Scientist: The target is pyroglutamyl-peptidase I from Trichosporonaceae: MILITGFEPFGGETENPSRLSARLAVENLNREGVSAAFLEVPVVFARAGPAVIDKAASVRADVVVCVGVAGDRKLISLERTAYNVKRGRIPDNDGAKPDGEIILPGPNTLTTRLPVSKALDAIKAAGIPVEISDDAGRYVCNTLLYTVVAQLPEETPAGFVHVPQASEVSIEKQAEALQIVAMLALEQVKAQTLG

The starting nanobody, numbered sequentially along its chain, is: QVQLQESGGGLVQAGDSLRLSCTTSGSTFSGYIMGWFRQAPGEEREFGASITSNGRAFYADSVKGRFTISRDNAKNTVYLQMNSLKAEDTAVYYCAAVREGGDYDNPSYFYWGQGTQVTVSS

The two are predicted to dock like this:
Amino acid sequence: MILITGFEPFGGETENPSRLSARLAVENLNREGVSAAFLEVPVVFARAGPAVIDKAASVRADVVVCVGVAGDRKLISLERTAYNVKRGRIPDNDGAKPDGEIILPGPNTLTTRLPVSKALDAIKAAGIPVEISDDAGRYVCNTLLYTVVAQLPEETPAGFVHVPQASEVSIEKQAEALQIVAMLALEQVKAQTLG
Amino acid sequence: QVQLQESGGGLVQAGDSLRLSCTTSGSTFSGYIMGWFRQAPGEEREFGASITSNGRAFYADSVKGRFTISRDNAKNTVYLQMNSLKAEDTAVYYCAAVREGGDYDNPSYFYWGQGTQVTVSS
């Protein structure tokens, strides 16, 4: 079971490409006979992580790929590093605006559990603009990344992918990249004994 | 409200061991990430160790291999076993708790204990 998440709109926007591309990736995976589920995640520091963790447990997810928009980027960004800090330049959708608080008791940084090096190579080979990033920001996306890496079981690959606007990389190409990430992570799980 | 109470601090010699305990009065203690922070005089509070509700532990590099965090959910207690203590470990040790389900009714995100003094003499 692959869980792919996308964010609701925020900052006065009416749409978020991350929920469109995540939903399409899930649809395509299911069409190809791979069990996948979609979750729309609130842009809320306090609720994003718990929503994903609860859904992952509910569907018994083997892989969790969280997706958000980085509207100022031109590439798909495979986020490698999460930082244990919350900072909102704008309030979240519930009105919280943290300014330097830690996310949870834990190290200053955590590393993605997604196979970002293999995914980078495979996505490039598919002709899709992609990079590895060490800066998911300090907003809800970074908080979600840190939380899923910290709180999901160690055997569950989990991480975060930033997607650009659909005008930079089409929703279809974004979905293809997400499917590549998810399938490589699933292969990693199948190489292990499942409990 | 969750209240945290630390115990087990004291004065010890370098190389000694101590075990700190932190007890909470919550019926849902198993739903919390528990952690230990420490603060030396004139310094900022720093992360020491934490443990998730499912038992995954994290450590600061400065204590890795010497400290072990564990939890007993039936007793609503988290432990910090501190071995091979050094003078640099002298600090007030604070227990912390964060609800895994989120708690935006608590704007500080954390429940903190009052602290227990650990002093390591050389």

All structures and outcomes here are computed rather than measured, with each effect resting on a model's assessment of the interface.

What happens with serine in place of the binder's Arg56, leucine in place of Glu100 and histidine in place of Tyr109?

Colleague: That mutant is strongly disfavored by the calculation, and its placement is uncertain. Serine probably cannot reproduce the hydrogen bond from CDR2's Arg56 to the target's Val149 backbone, but any of the substitutions could be responsible.

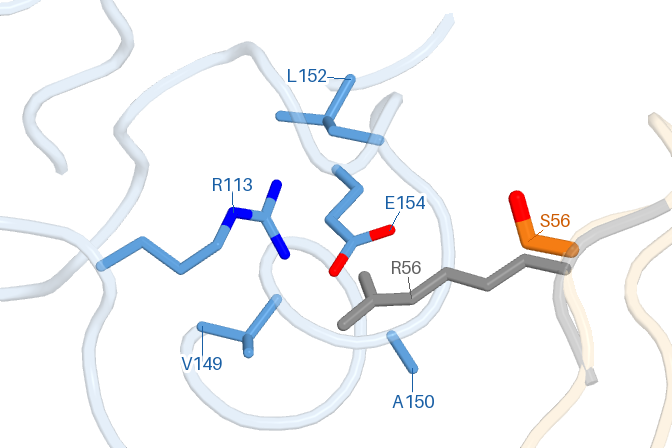
Serine in place of Arg56 near target Val149 and Glu154, with old side chains gray, new ones orange and target residues blue. Throughout, dashed lines are the polar contacts of just the one model drawn; only those that persist from model to model count as bonds in the text.

Scientist: And tryptophan in place of Gly35, with serine in place of Phe58?

Colleague: It is far inferior by the score, with no reliable binding geometry. Serine gives up a ring lying against target Pro107, Leu110 and Ala150, while tryptophan may crowd the space beside target Pro105.

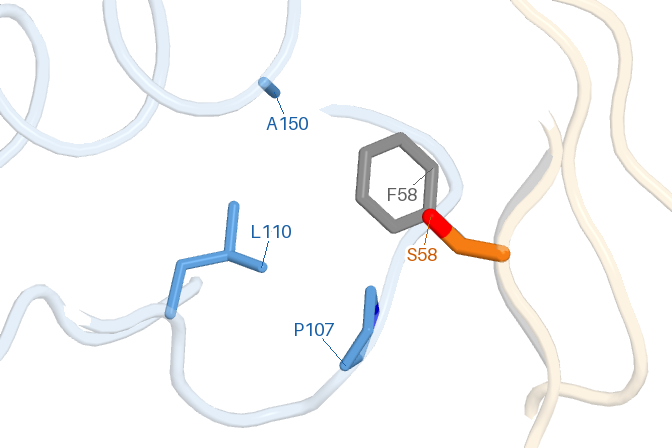
Serine in place of Phe58, overlaid on the parent's pose, near target Pro107, Leu110 and Ala150.

Scientist: What about isoleucine in place of both Asn54 and Glu100, and tryptophan in place of Arg56?

Colleague: This is expected to be a much weaker binder. Polar side chains near target Gln151, Pro153 and Glu154 all become hydrophobic, but the model cannot place the mutant dependably, so the cause stays open.

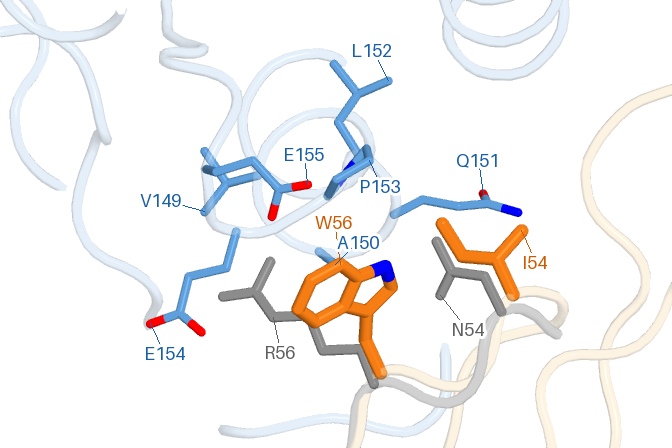
Tryptophan in place of Arg56 and isoleucine in place of Asn54, near target Val149 through Glu155.

Scientist: Proline in place of Ile33, and tyrosine in place of Phe110?

Colleague: They are predicted to be very harmful, leaving the docking unresolved. Both original residues touch target Leu104 and Pro105. Proline might distort CDR1, or tyrosine's hydroxyl might suit that nonpolar surface poorly.

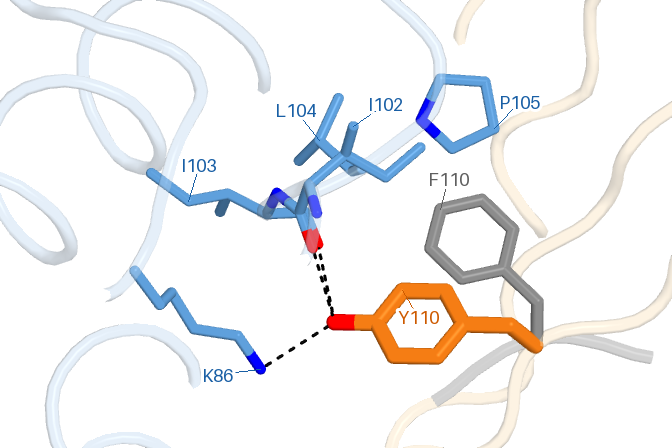
Tyrosine in place of Phe110, near target Ile102 through Pro105.

Scientist: Asparagine in place of Ile33, lysine in place of Phe58 and alanine in place of Gly101?

Colleague: The calculation heavily disfavors them and finds no convincing arrangement. Polar groups replace hydrophobic ones facing target Pro105 and Pro107, a plausible cost.

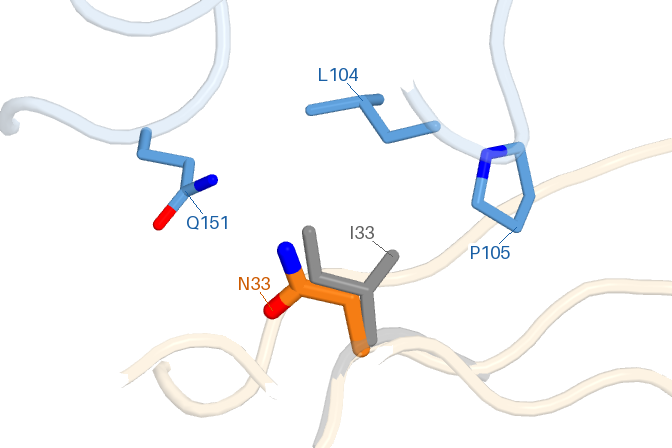
Asparagine in place of Ile33, overlaid on the parent's pose, near target Leu104, Pro105 and Gln151.

Scientist: What does asparagine in place of Thr52 do?

Colleague: It is predicted to be helpful, and this mutant becomes the parent. In CDR2, threonine only grazes target Ala150, whereas the longer amide reaches its backbone and forms a hydrogen bond, which likely explains the gain.

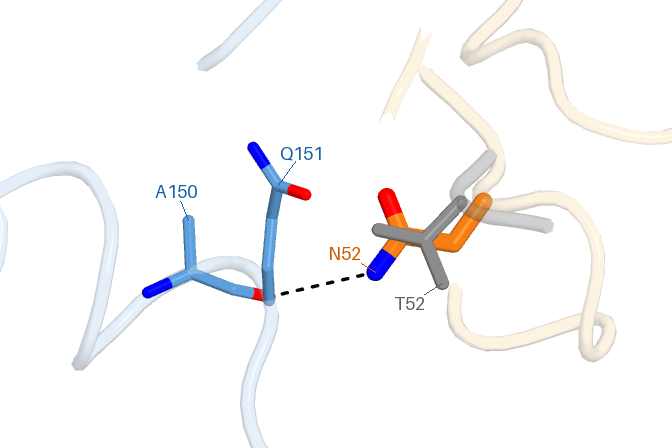
Asparagine in place of Thr52, near target Ala150 and Gln151.

Scientist: Tyrosine in place of Phe58, with leucine in place of Phe110?

Colleague: That is inferior by the score. Tyrosine loses contact with target Ala150, leucine with target Leu104, and the binder's framework Phe47 with target Pro105. The hydrophobic fit seems looser overall.

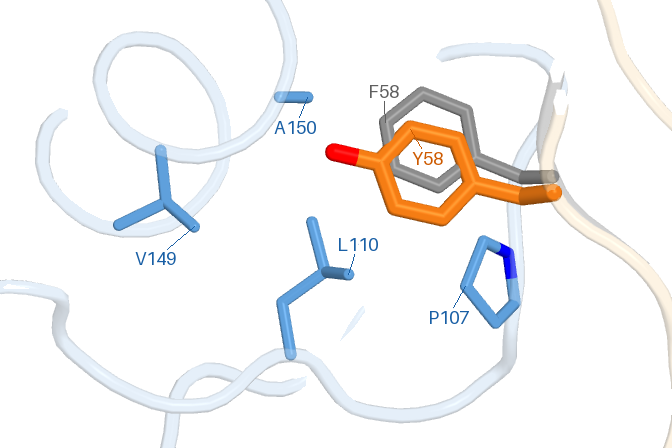
Tyrosine in place of Phe58, near target Pro107, Leu110 and Ala150.

Scientist: How about leucine in place of Gly101?

Colleague: Expect a weaker binder, by the prediction. Leucine rests against target Pro50, which glycine hardly reaches, so the contacts don't explain the loss. CDR3 may need glycine's backbone freedom here.

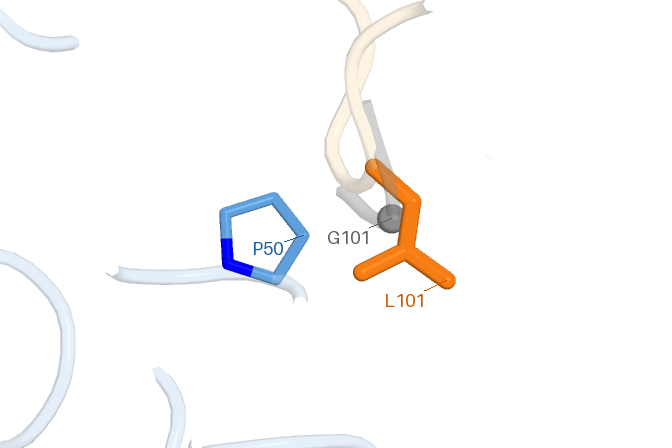
Leucine in place of Gly101, near target Pro50.

Scientist: Methionine in place of Phe58, and lysine in place of Glu100?

Colleague: The mutant is far inferior by the score. Methionine misses target Leu110, lysine merely brushes target Ile53, and the binder's Asn52 loses its hydrogen bond. A flexible chain may support CDR2 less well than a ring.

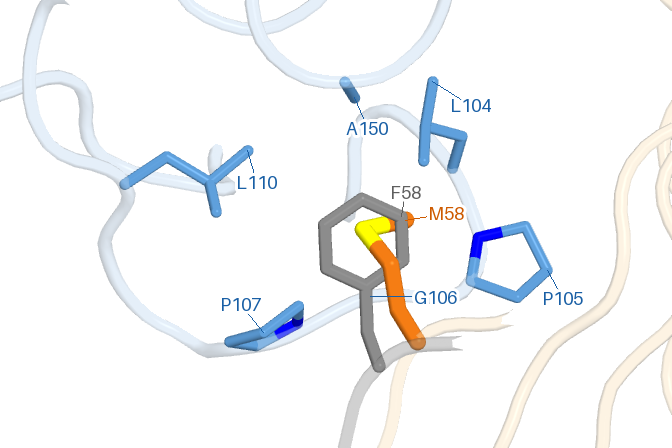
Methionine in place of Phe58, near target Pro107, Leu110 and Ala150.

Scientist: Valine in place of Ile33, leucine in place of Glu100 and serine in place of Gly102?

Colleague: The calculation favors this mutant, making it the new parent. Valine keeps only the contact with target Pro105, but CDR3 engages more. Leucine settles against target Pro50 and Gln151, while serine meets target Pro50 and Ala51 and hydrogen-bonds to Asp54 in the same helix. The binder's Tyr104 and Ser108 also gain contacts, with target Asp94 and Ala46 respectively. No single substitution can take the credit.

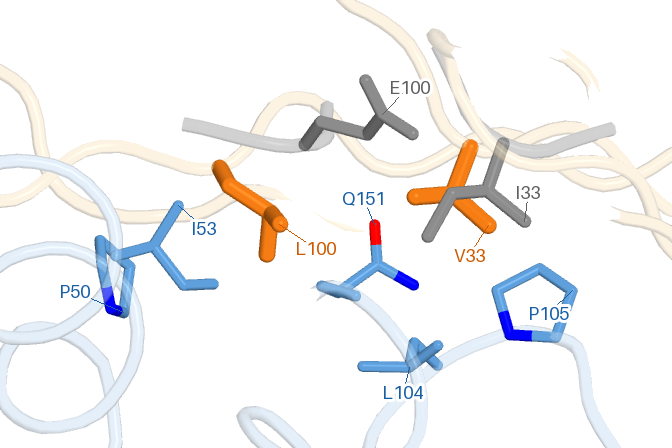
Valine in place of Ile33 and leucine in place of Glu100, near target Pro50, Pro105 and Gln151.

Scientist: Threonine in place of Val33, glutamate in place of Val98 and lysine in place of Gly101?

Colleague: These are predicted to be very harmful. Threonine adds a hydrogen bond to target Gln151, but glutamate sets a charge against nonpolar target Leu104 and Pro105, probably at a cost. The binder's Ser102 and Tyr104 lose contacts too.

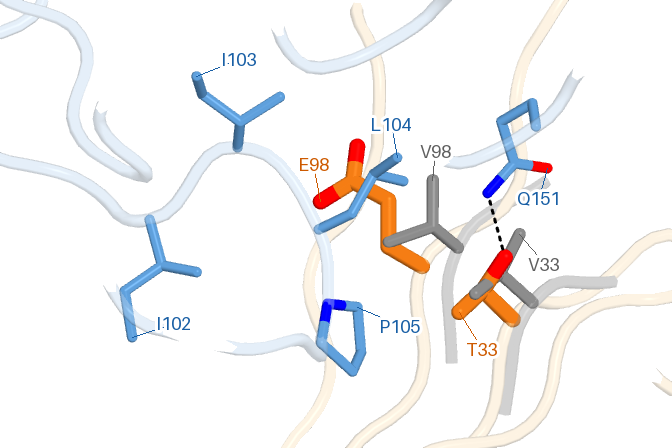
Glutamate in place of Val98 and threonine in place of Val33, near target Leu104, Pro105 and Gln151.

Scientist: Phenylalanine in place of Gly35, tyrosine in place of Ser102 and histidine in place of Tyr104?

Colleague: This is expected to be a far weaker binder, with no trustworthy docking. Rings may overcrowd two small positions, and histidine may not match tyrosine's fit against target Arg47 and Asp94.

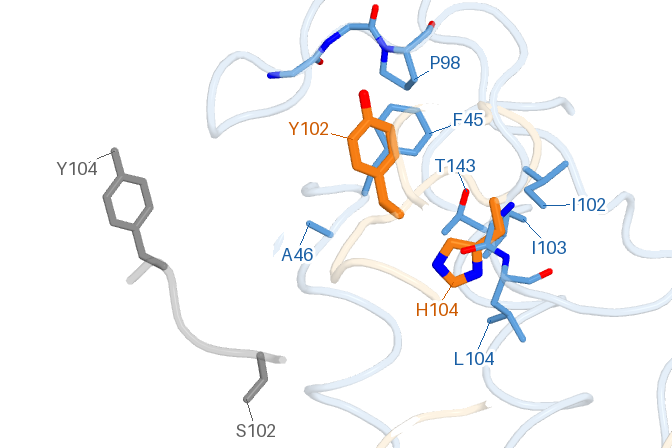
Tyrosine in place of Ser102 and histidine in place of Tyr104, overlaid on the parent's pose, with target Phe45, Ala46 and Lys97.

Scientist: Histidine in place of Arg56, glutamate in place of Ser102 and serine in place of Phe110?

Colleague: Together they are predicted to be harmless, though the parent stays. Positions 102 and 110 disengage, and histidine drops arginine's hydrogen bonds to the target backbone. New bonds from the binder's Ser53 and Asn54 to target Gln151 may compensate, as may less repulsion from target Arg113.

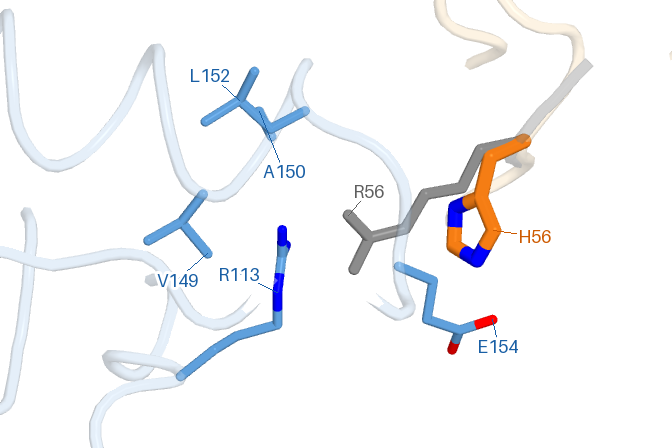
Histidine in place of Arg56, near target Arg113 and Glu154.

Scientist: Phenylalanine in place of Val98, with tryptophan in place of Gly101?

Colleague: The calculation strongly disfavors them. Phenylalanine keeps valine's partners, target Leu104 and Pro105, and tryptophan only skims target Asp54. The binder's Ser102 loses its hold on the helix, suggesting that the bulk displaces CDR3.

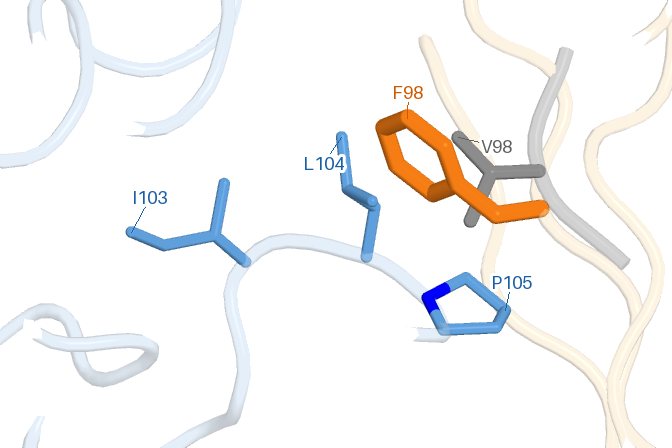
Phenylalanine in place of Val98, near target Leu104 and Pro105.

Scientist: Isoleucine in place of Arg56?

Colleague: It is about level by the score and is not kept. Hydrogen bonds to the backbone of target Val149 and Leu152 disappear, perhaps balanced by a new contact with target Pro153 and by removing a positive charge near target Arg113.

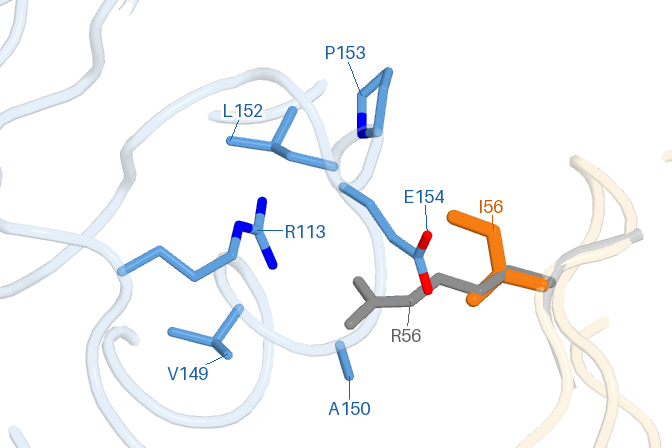
Isoleucine in place of Arg56, near target Arg113, Leu152 and Pro153.

Scientist: Glycine in place of Asp103, and leucine in place of Phe110?

Colleague: The pair is predicted to be neutral, so the parent stands. Position 103 hardly meets the target either way. Leucine retains only target Ile102, and contacts with target Pro50 fade, while the binder's Arg56 gains a bond to the target's Ala150 backbone, a possible offset.

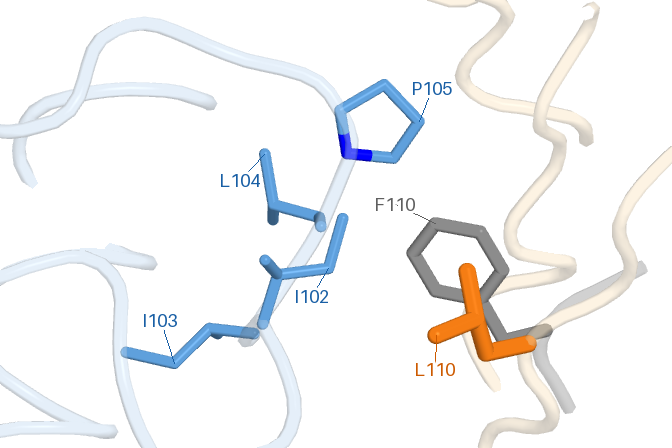
Leucine in place of Phe110, near target Ile102 through Pro105.

Scientist: Arginine in place of Gly31, with isoleucine in place of Arg56?

Colleague: This is superior by the score and becomes the parent. Glycine makes no lasting contact, whereas arginine reaches from CDR1 to form a salt bridge with target Asp54. Isoleucine sits loosely by target Pro153, and the binder's Asn54 bonds to the target's Gln151 backbone. Since isoleucine alone changes little, arginine probably drives the gain.

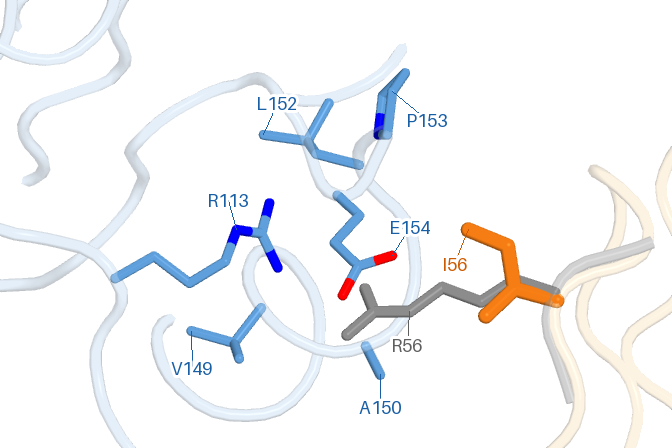
Isoleucine in place of Arg56, near target Leu152, Pro153 and Glu154.

Scientist: And leucine in place of Ser102?

Colleague: It is expected to be a weaker binder. Leucine cannot make serine's hydrogen bond to target Asp54 and also loses target Pro50 and Ala51, while the binder's Pro107 leaves target Arg47. A small polar residue seems to suit this helix better.

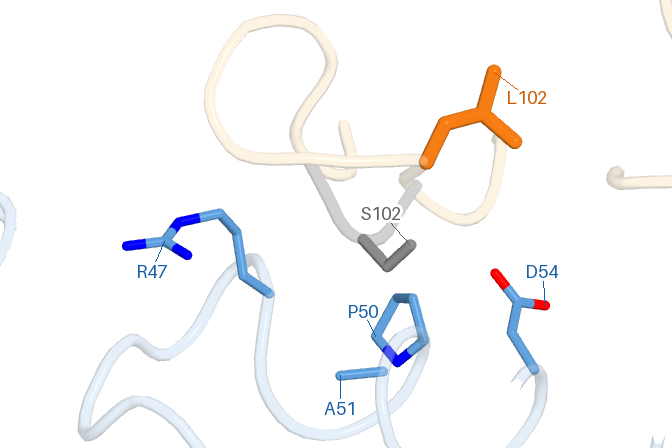
Leucine in place of Ser102, near target Pro50, Ala51 and Asp54.

Scientist: Which design is best overall?

Colleague: The one carrying Arg31, Val33, Asn52, Ile56, Leu100 and Ser102. It is far superior to the start by the score, with a confidently modelled interface: QVQLQESGGGLVQAGDSLRLSCTTSGSTFSRYVMGWFRQAPGEEREFGASINSNGIAFYADSVKGRFTISRDNAKNTVYLQMNSLKAEDTAVYYCAAVRLGSDYDNPSYFYWGQGTQVTVSS

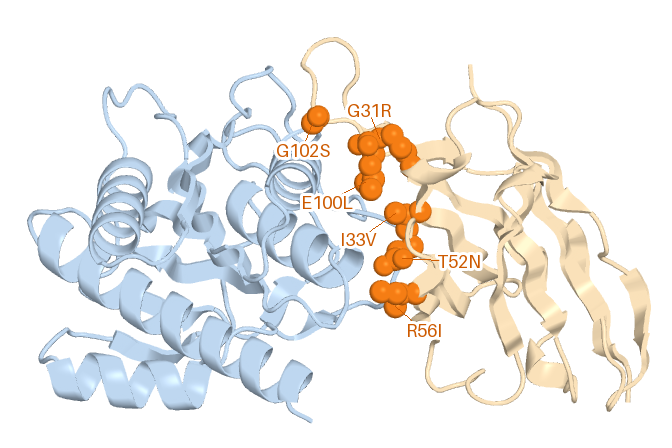
The final complex, with the target pale blue, the binder pale orange and side chains that differ from the start as orange spheres.

Scientist: What does this target want from a binder?

Colleague: The predictions favor hydrophobic cover for the target loop from Ile102 to Pro107, supplied by the binder's Val33, Phe37, Phe47, Phe58, Val98 and Phe110, though the last is replaceable in some combinations. Around that, they favor amides at binder positions 52 and 54 that bond to the backbone of target Ala150 and Gln151. At the target helix bearing Pro50 and Asp54, they favor the binder's hydrophobic Leu100, small polar Ser102 and positive Arg31. Binder position 56 tolerates some variety.

They disfavor replacing the binder's Gly101 or Phe58, enlarging its Gly35, and adding charge or bulk at its Val98, although most of that evidence comes from combined substitutions. An added contact is not enough in itself, especially when neighboring ones are lost.